# Editing a nanobody against the piccolo C2 domain

The target, the C2 domain of rat protein piccolo: VMGEIKLALKKEMKTDGEQLIVEILQCRNITYKFKSPDHLPDLYVKLYVINISTQKKVIKKKTRVCRHDREPSFNETFRFSLSPAGHSLQILLFSNGGKFMKKTLIGEACIWLDKVDLRKRIVNWH

The starting nanobody: QVQLVESGGALVQPGGSLRLSCAASGFTVSLNSMRWYRQAPGKEREWVATIVSLSGTTAYEDSVKGRFTISRDDARNTVYLQMNSLKPEDTAVYYCAKPLGRISFIGGPNSWGQGTQVTVSS

Numbering is sequential along each chain and follows no antibody scheme. At the starting site, the binder's CDR3 loop pairs its backbone with target Ile106, Glu108 and Cys110. CDR2 lies over target Ile50, Gln90 and Leu92, while Ser33 and Arg35 of CDR1 engage target Glu108. All structures and binding effects here are calculated, and only experiments could confirm them.

Trial 1. Gly107→Asp in CDR3 is predicted to be helpful and enters the working design. Glycine only grazes target Met2, and aspartate is similarly peripheral beside target Thr31 and Tyr32. Binder Trp47 gains contact with target Thr104, while binder Leu31 leaves target Trp112. These contacts do not clearly explain the gain.

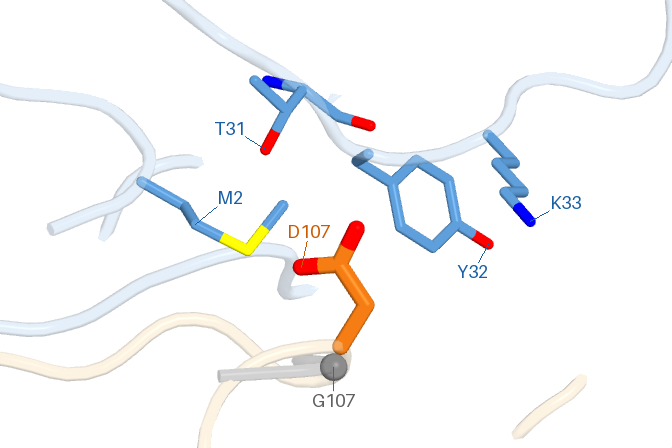
Gly107→Asp, with the old residue in gray, the new in orange, and target Met2, Thr31, Tyr32 and Lys33 in blue. Throughout, dashed lines are the polar contacts of just the one model drawn; the discussion ignores those that don't recur across predictions.

Trial 2. With Leu31→Phe, Ser53→Gly and Arg102→Thr, one in each CDR, predicted affinity falls, so the edits are dropped. Neither residue at 31 has a stable partner. Gly53 loses serine's side-chain hydrogen bond to target Gln90, and Thr102 keeps the backbone bond to target Cys110 but gives up packing on Trp112. No edit is isolated as the cause.

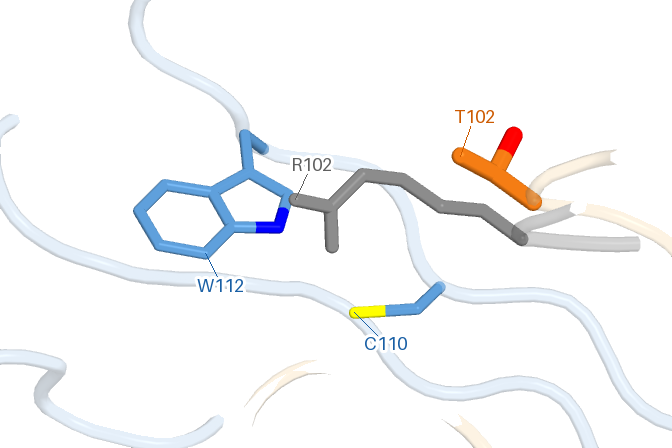
Arg102→Thr beside target Cys110 and Trp112.

Trial 3. Ile103→Phe in CDR3 leaves predicted affinity about level and is not kept. The ring retains isoleucine's contacts with target Ala109 and His126 and adds Ile111, suggesting room for a larger hydrophobic side chain.

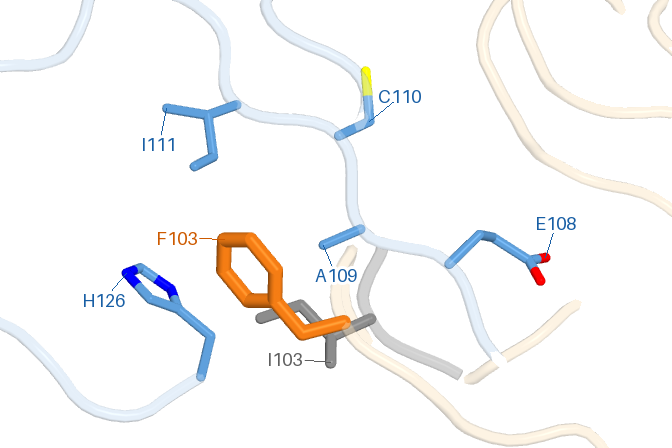
Ile103→Phe with target Ala109, Ile111 and His126.

Trial 4. Ser55→Leu in CDR2 outperforms the working design in silico and is adopted. Serine hydrogen-bonds to target Gln90 and touches Lys57. Leucine forgoes that bond but rests against target Tyr48, Ile50, Lys56 and Lys57. Covering this aromatic and aliphatic surface is probably worth more than the polar contact.

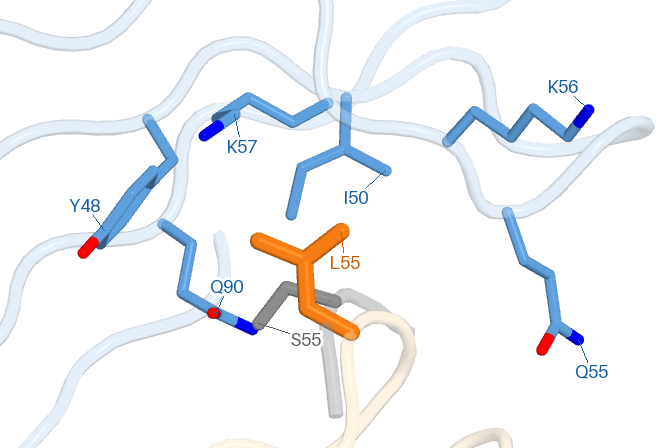
Ser55→Leu with target Tyr48, Ile50, Lys56, Lys57 and Gln90.

Trial 5. Predicted affinity falls sharply with Leu31→Asn, Leu55→Ile and Arg102→Tyr, and none is retained. Position 31 contacts target Trp112 before and after, whereas Tyr102 loses arginine's contact with it. Ile55 stays on target Tyr48, Ile50 and Lys57, exchanging Lys56 for Gln90. Such modest changes leave the size of the loss unexplained.

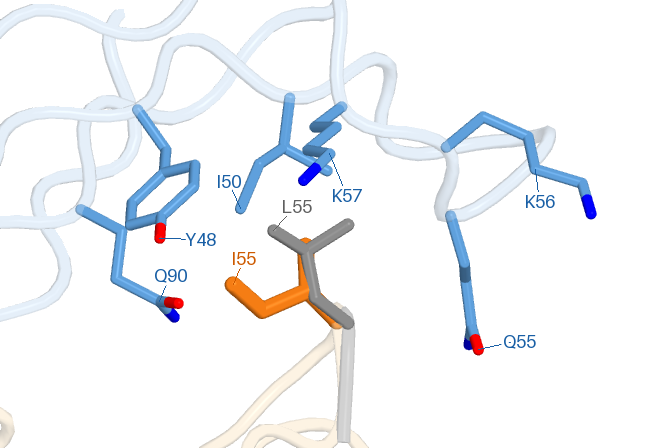
Leu55→Ile near target Tyr48, Ile50, Lys56, Lys57 and Gln90.

Trial 6. Val52→Trp in CDR2, with Arg102→Pro and Ser104→Met in CDR3, is predicted to be very harmful and is discarded. The variant cannot be placed reliably, so its contacts are unknown. Tryptophan may crowd valine's spot on target Gln90, Leu92 and Glu108. Proline, which restricts the backbone and lacks an amide hydrogen, may disturb the pairing of binder 102 and 104 with target Cys110 and Glu108.

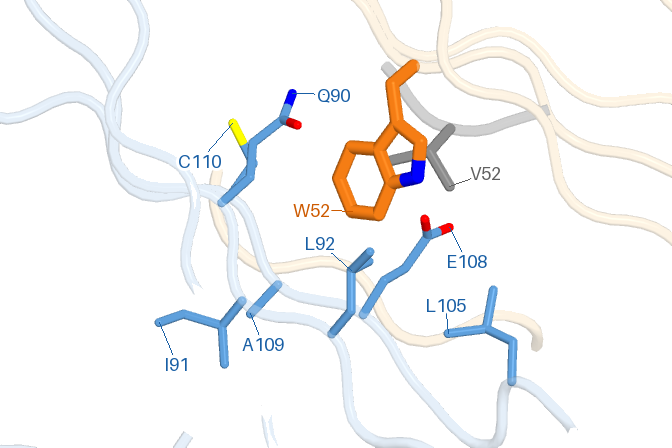
Val52→Trp with target Gln90, Leu92 and Glu108.

Trial 7. Leu55→Gly underperforms badly in silico, so leucine stays. Glycine makes a backbone hydrogen bond with target Gln55 but has no side chain to cover Tyr48 and Ile50, and binder Leu54 also leaves Ile50. This supports the inference that hydrophobic coverage matters here, although added loop flexibility could contribute.

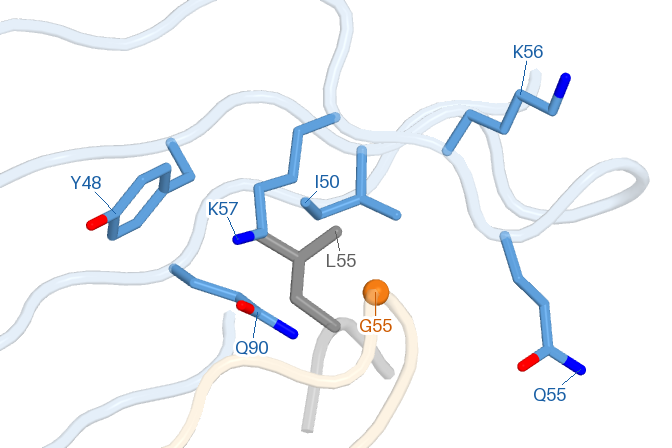
Leu55→Gly beside target Tyr48, Ile50 and Gln55.

Trial 8. Ser53→Gly, Ile103→Phe and Ile106→Leu together raise predicted affinity and are carried forward. Phe103 now reaches beyond target Ala109 and His126 into a hydrophobic cluster of Ile5, Leu7, Ile91 and Leu93. Binder Leu106 keeps the backbone bond to target Ile106 and touches Met2, Tyr32 and Leu105. Gly53 loses the hydrogen bonds to target Gln90, and binder Arg102 its bond to target Cys110. Burying the ring may outweigh these losses, but Phe103 alone is neutral in trial 3, so any benefit seems to depend on context.

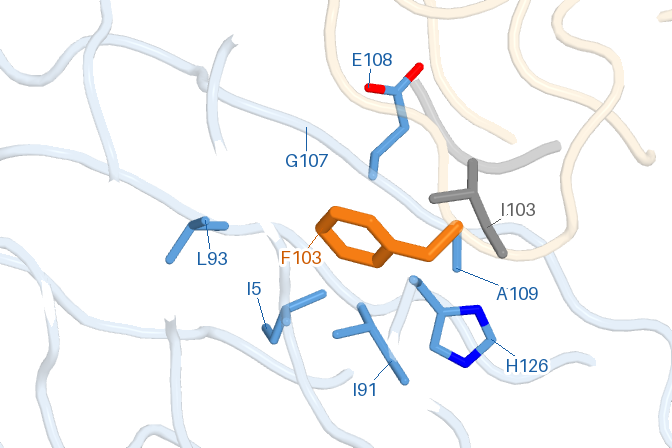
Ile103→Phe among target Ile5, Ile91, Leu93, Ala109 and His126.

Trial 9. Thr57→Ile in CDR2 is predicted to be harmless but no improvement, and is set aside. Threonine skims target Gln90 and Leu92, while isoleucine packs against Tyr48 and Leu92. Binder Val52 loses its own contact with Leu92, perhaps offsetting the new packing.

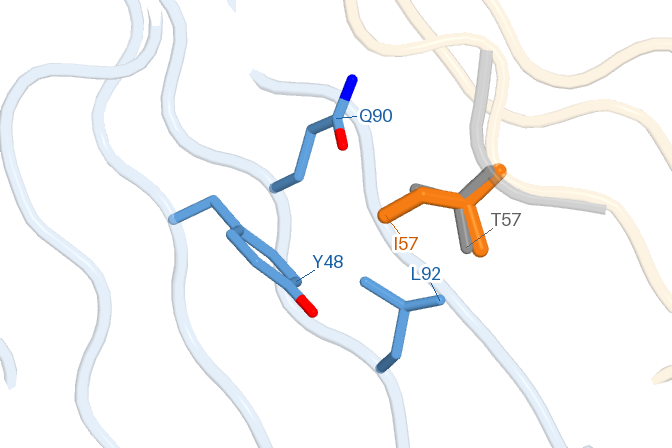
Thr57→Ile with target Tyr48, Gln90 and Leu92.

Trial 10. Leu54→Asn in CDR2 with Phe105→Asp and Asp107→Ser in CDR3 lowers predicted affinity steeply, and the working design stands. Asn54 trades packing on target Ile50, Ile52 and Gln55 for a hydrogen bond to Ser88. As the binder shifts, Asp105 leaves target Ile5, Ile30 and Leu93 to bond with Thr31 and Tyr32, and Ser107 bonds to target Lys33 instead of Val1 and Met2. The new polar contacts apparently cannot repay the lost hydrophobic burial.

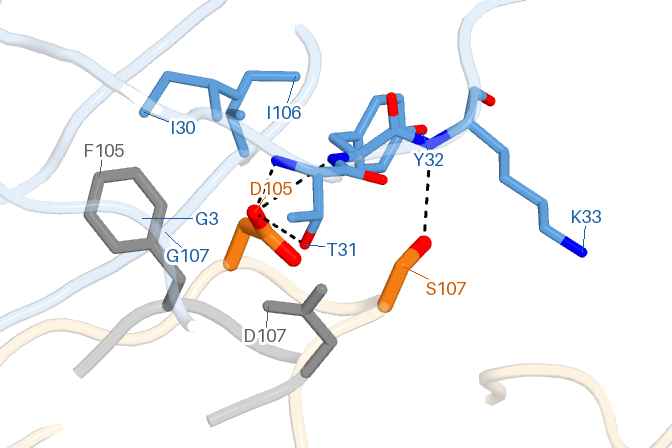
Phe105→Asp and Asp107→Ser near target Ile30, Thr31, Tyr32 and Lys33.

Trial 11. Thr28→Ile in CDR1 makes little difference in silico and is not adopted. Threonine has no lasting contact and isoleucine merely brushes target Trp112, so this position probably lies too far out to matter much.

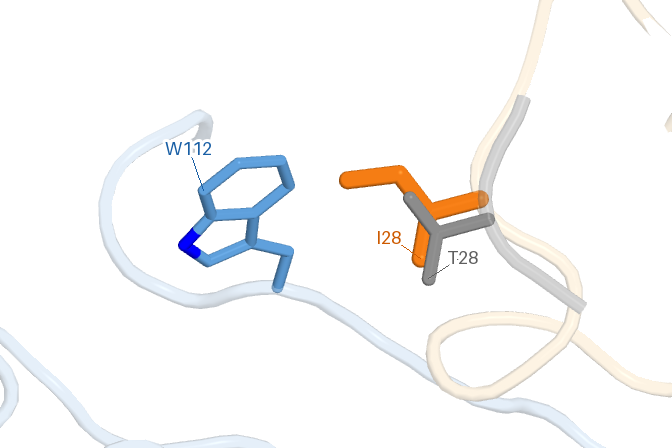
Thr28→Ile beside target Trp112.

Trial 12. The combination of Asn32→Thr in CDR1, Phe103→Met and Phe105→Trp is predicted to be harmful and is rejected. Position 32 loses a marginal contact with target Cys110. Met103 no longer reaches target Leu7, Ile91 or Leu93, while Trp105 hydrogen-bonds to the backbone of target Gly3 but loses Met2 and Ile5. Shape, as well as hydrophobicity, seems to count here.

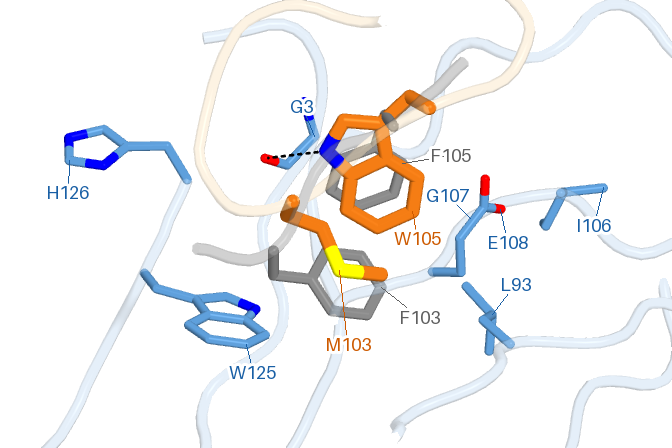
Phe105→Trp and Phe103→Met with target Gly3, Leu93, Gly107 and His126.

Trial 13. Predicted affinity rises with Thr57→Ile, Pro109→Asp and Asn110→Leu, and all join the working design. Ile57 again meets target Tyr48 and Leu92, while CDR3 positions 109 and 110 have no persistent target contact before or after. Because Ile57 alone is neutral, the CDR3 edits probably contribute, perhaps through loop conformation, but the contacts do not show how.

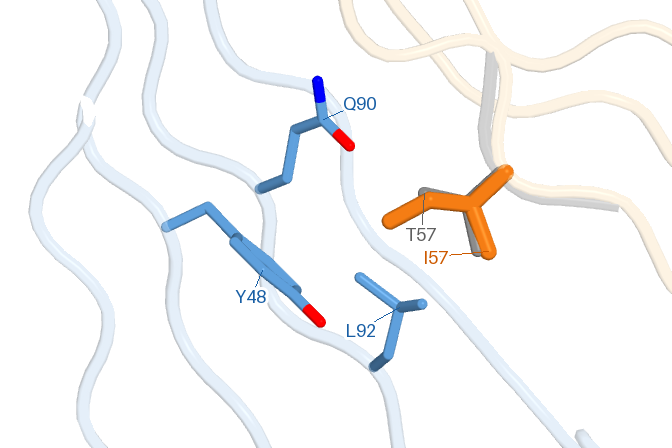
Thr57→Ile alongside target Tyr48, Gln90 and Leu92.

Trial 14. The variant with Arg102→Lys, Phe105→Leu and Leu106→Phe greatly underperforms in silico and is dropped. Lys102 touches target Lys115 in place of Ile111 and His126. Phe106 takes over the former Phe105 site on target Ile5, Ile30 and Leu93, and Leu105 pairs its backbone with target Glu108. Binder Phe103 loses target Leu7, Ile91 and Leu93. The loop appears to have slipped out of register.

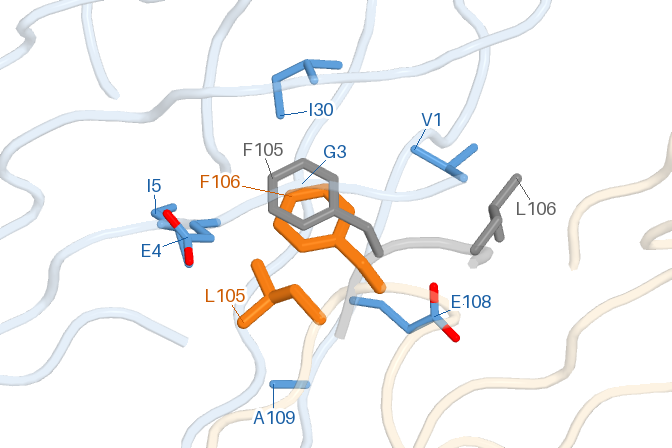
Phe105→Leu and Leu106→Phe near target Ile5, Ile30 and Glu108, with the old binder overlaid on the new pose.

Trial 15. Leu55→Phe and Ala59→Trp in CDR2, together with Phe103→Lys, bring a large fall in predicted affinity and are not kept. No dependable model of the complex emerges. Lysine would put a charge into the hydrophobic cluster around binder 103, a plausible cost. The larger rings might also crowd target Tyr48 and Ile50 at position 55, or target Leu105 at position 59.

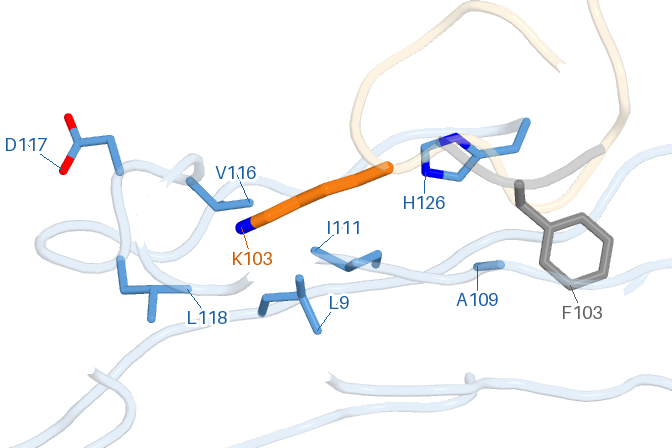
Phe103→Lys near target Ala109, Ile111 and His126, with the variant overlaid on the earlier design's pose.

Trial 16. Ser33→Asn in CDR1 is predicted to be strongly harmful, so serine remains. Serine hydrogen-bonds to the side chain of target Glu108, whereas asparagine bonds to its backbone and touches Cys110. Binder Val52 loses target Gln90, and binder Arg102 loses target Ile111 and His126. The position probably has little room for a larger polar group.

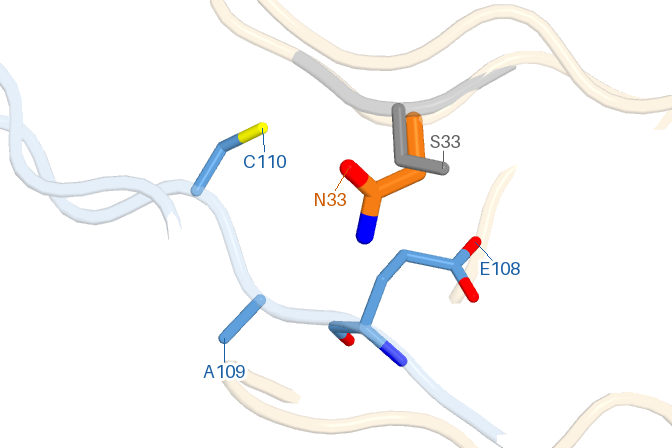
Ser33→Asn with target Glu108, Ala109 and Cys110.

The best design is that of trial 13, which far outperforms the start in silico and has a confidently predicted interface. It carries Ser53→Gly, Ser55→Leu, Thr57→Ile, Ile103→Phe, Ile106→Leu, Gly107→Asp, Pro109→Asp and Asn110→Leu.

Its sequence: QVQLVESGGALVQPGGSLRLSCAASGFTVSLNSMRWYRQAPGKEREWVATIVGLLGITAYEDSVKGRFTISRDDARNTVYLQMNSLKPEDTAVYYCAKPLGRFSFLDGDLSWGQGTQVTVSS

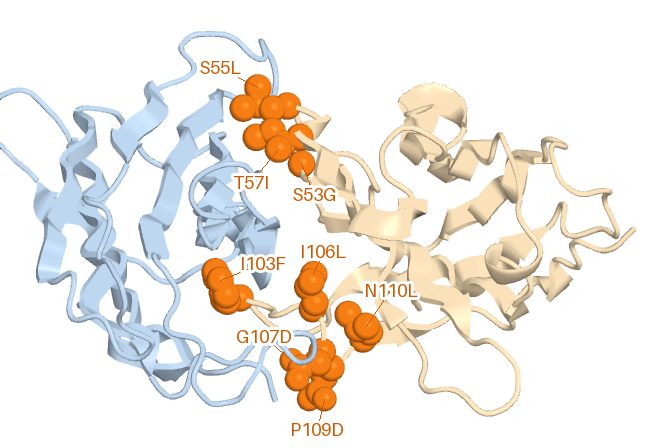
The final complex, with the target pale blue, the binder pale orange and the side chains changed from the start as orange spheres.

The predictions favor a CDR3 whose backbone at 104 and 106 pairs with target Glu108 and Ile106, with phenylalanines at 103 and 105 covering the hydrophobic surface around target Ile5 and Leu93. Aspartate is preferred over glycine at binder 107, where it ends up bonding to the backbone of target Val1 and Met2. In CDR2, they favor aliphatic side chains over target Tyr48, Ile50 and Ile52, most clearly Leu55, with Leu54 and Ile57 alongside. Target Glu108 is met by the binder's small, polar Ser33 and by a salt bridge from Arg35, which no trial tests.

The predictions argue most directly against glycine at binder 55 and asparagine at 33. With less certainty, because the edits come in groups, they also discourage charges at 103 or 105, a polar residue at 54, bulky rings at 52 or 59, replacing Arg102, and changes that shift the register of CDR3.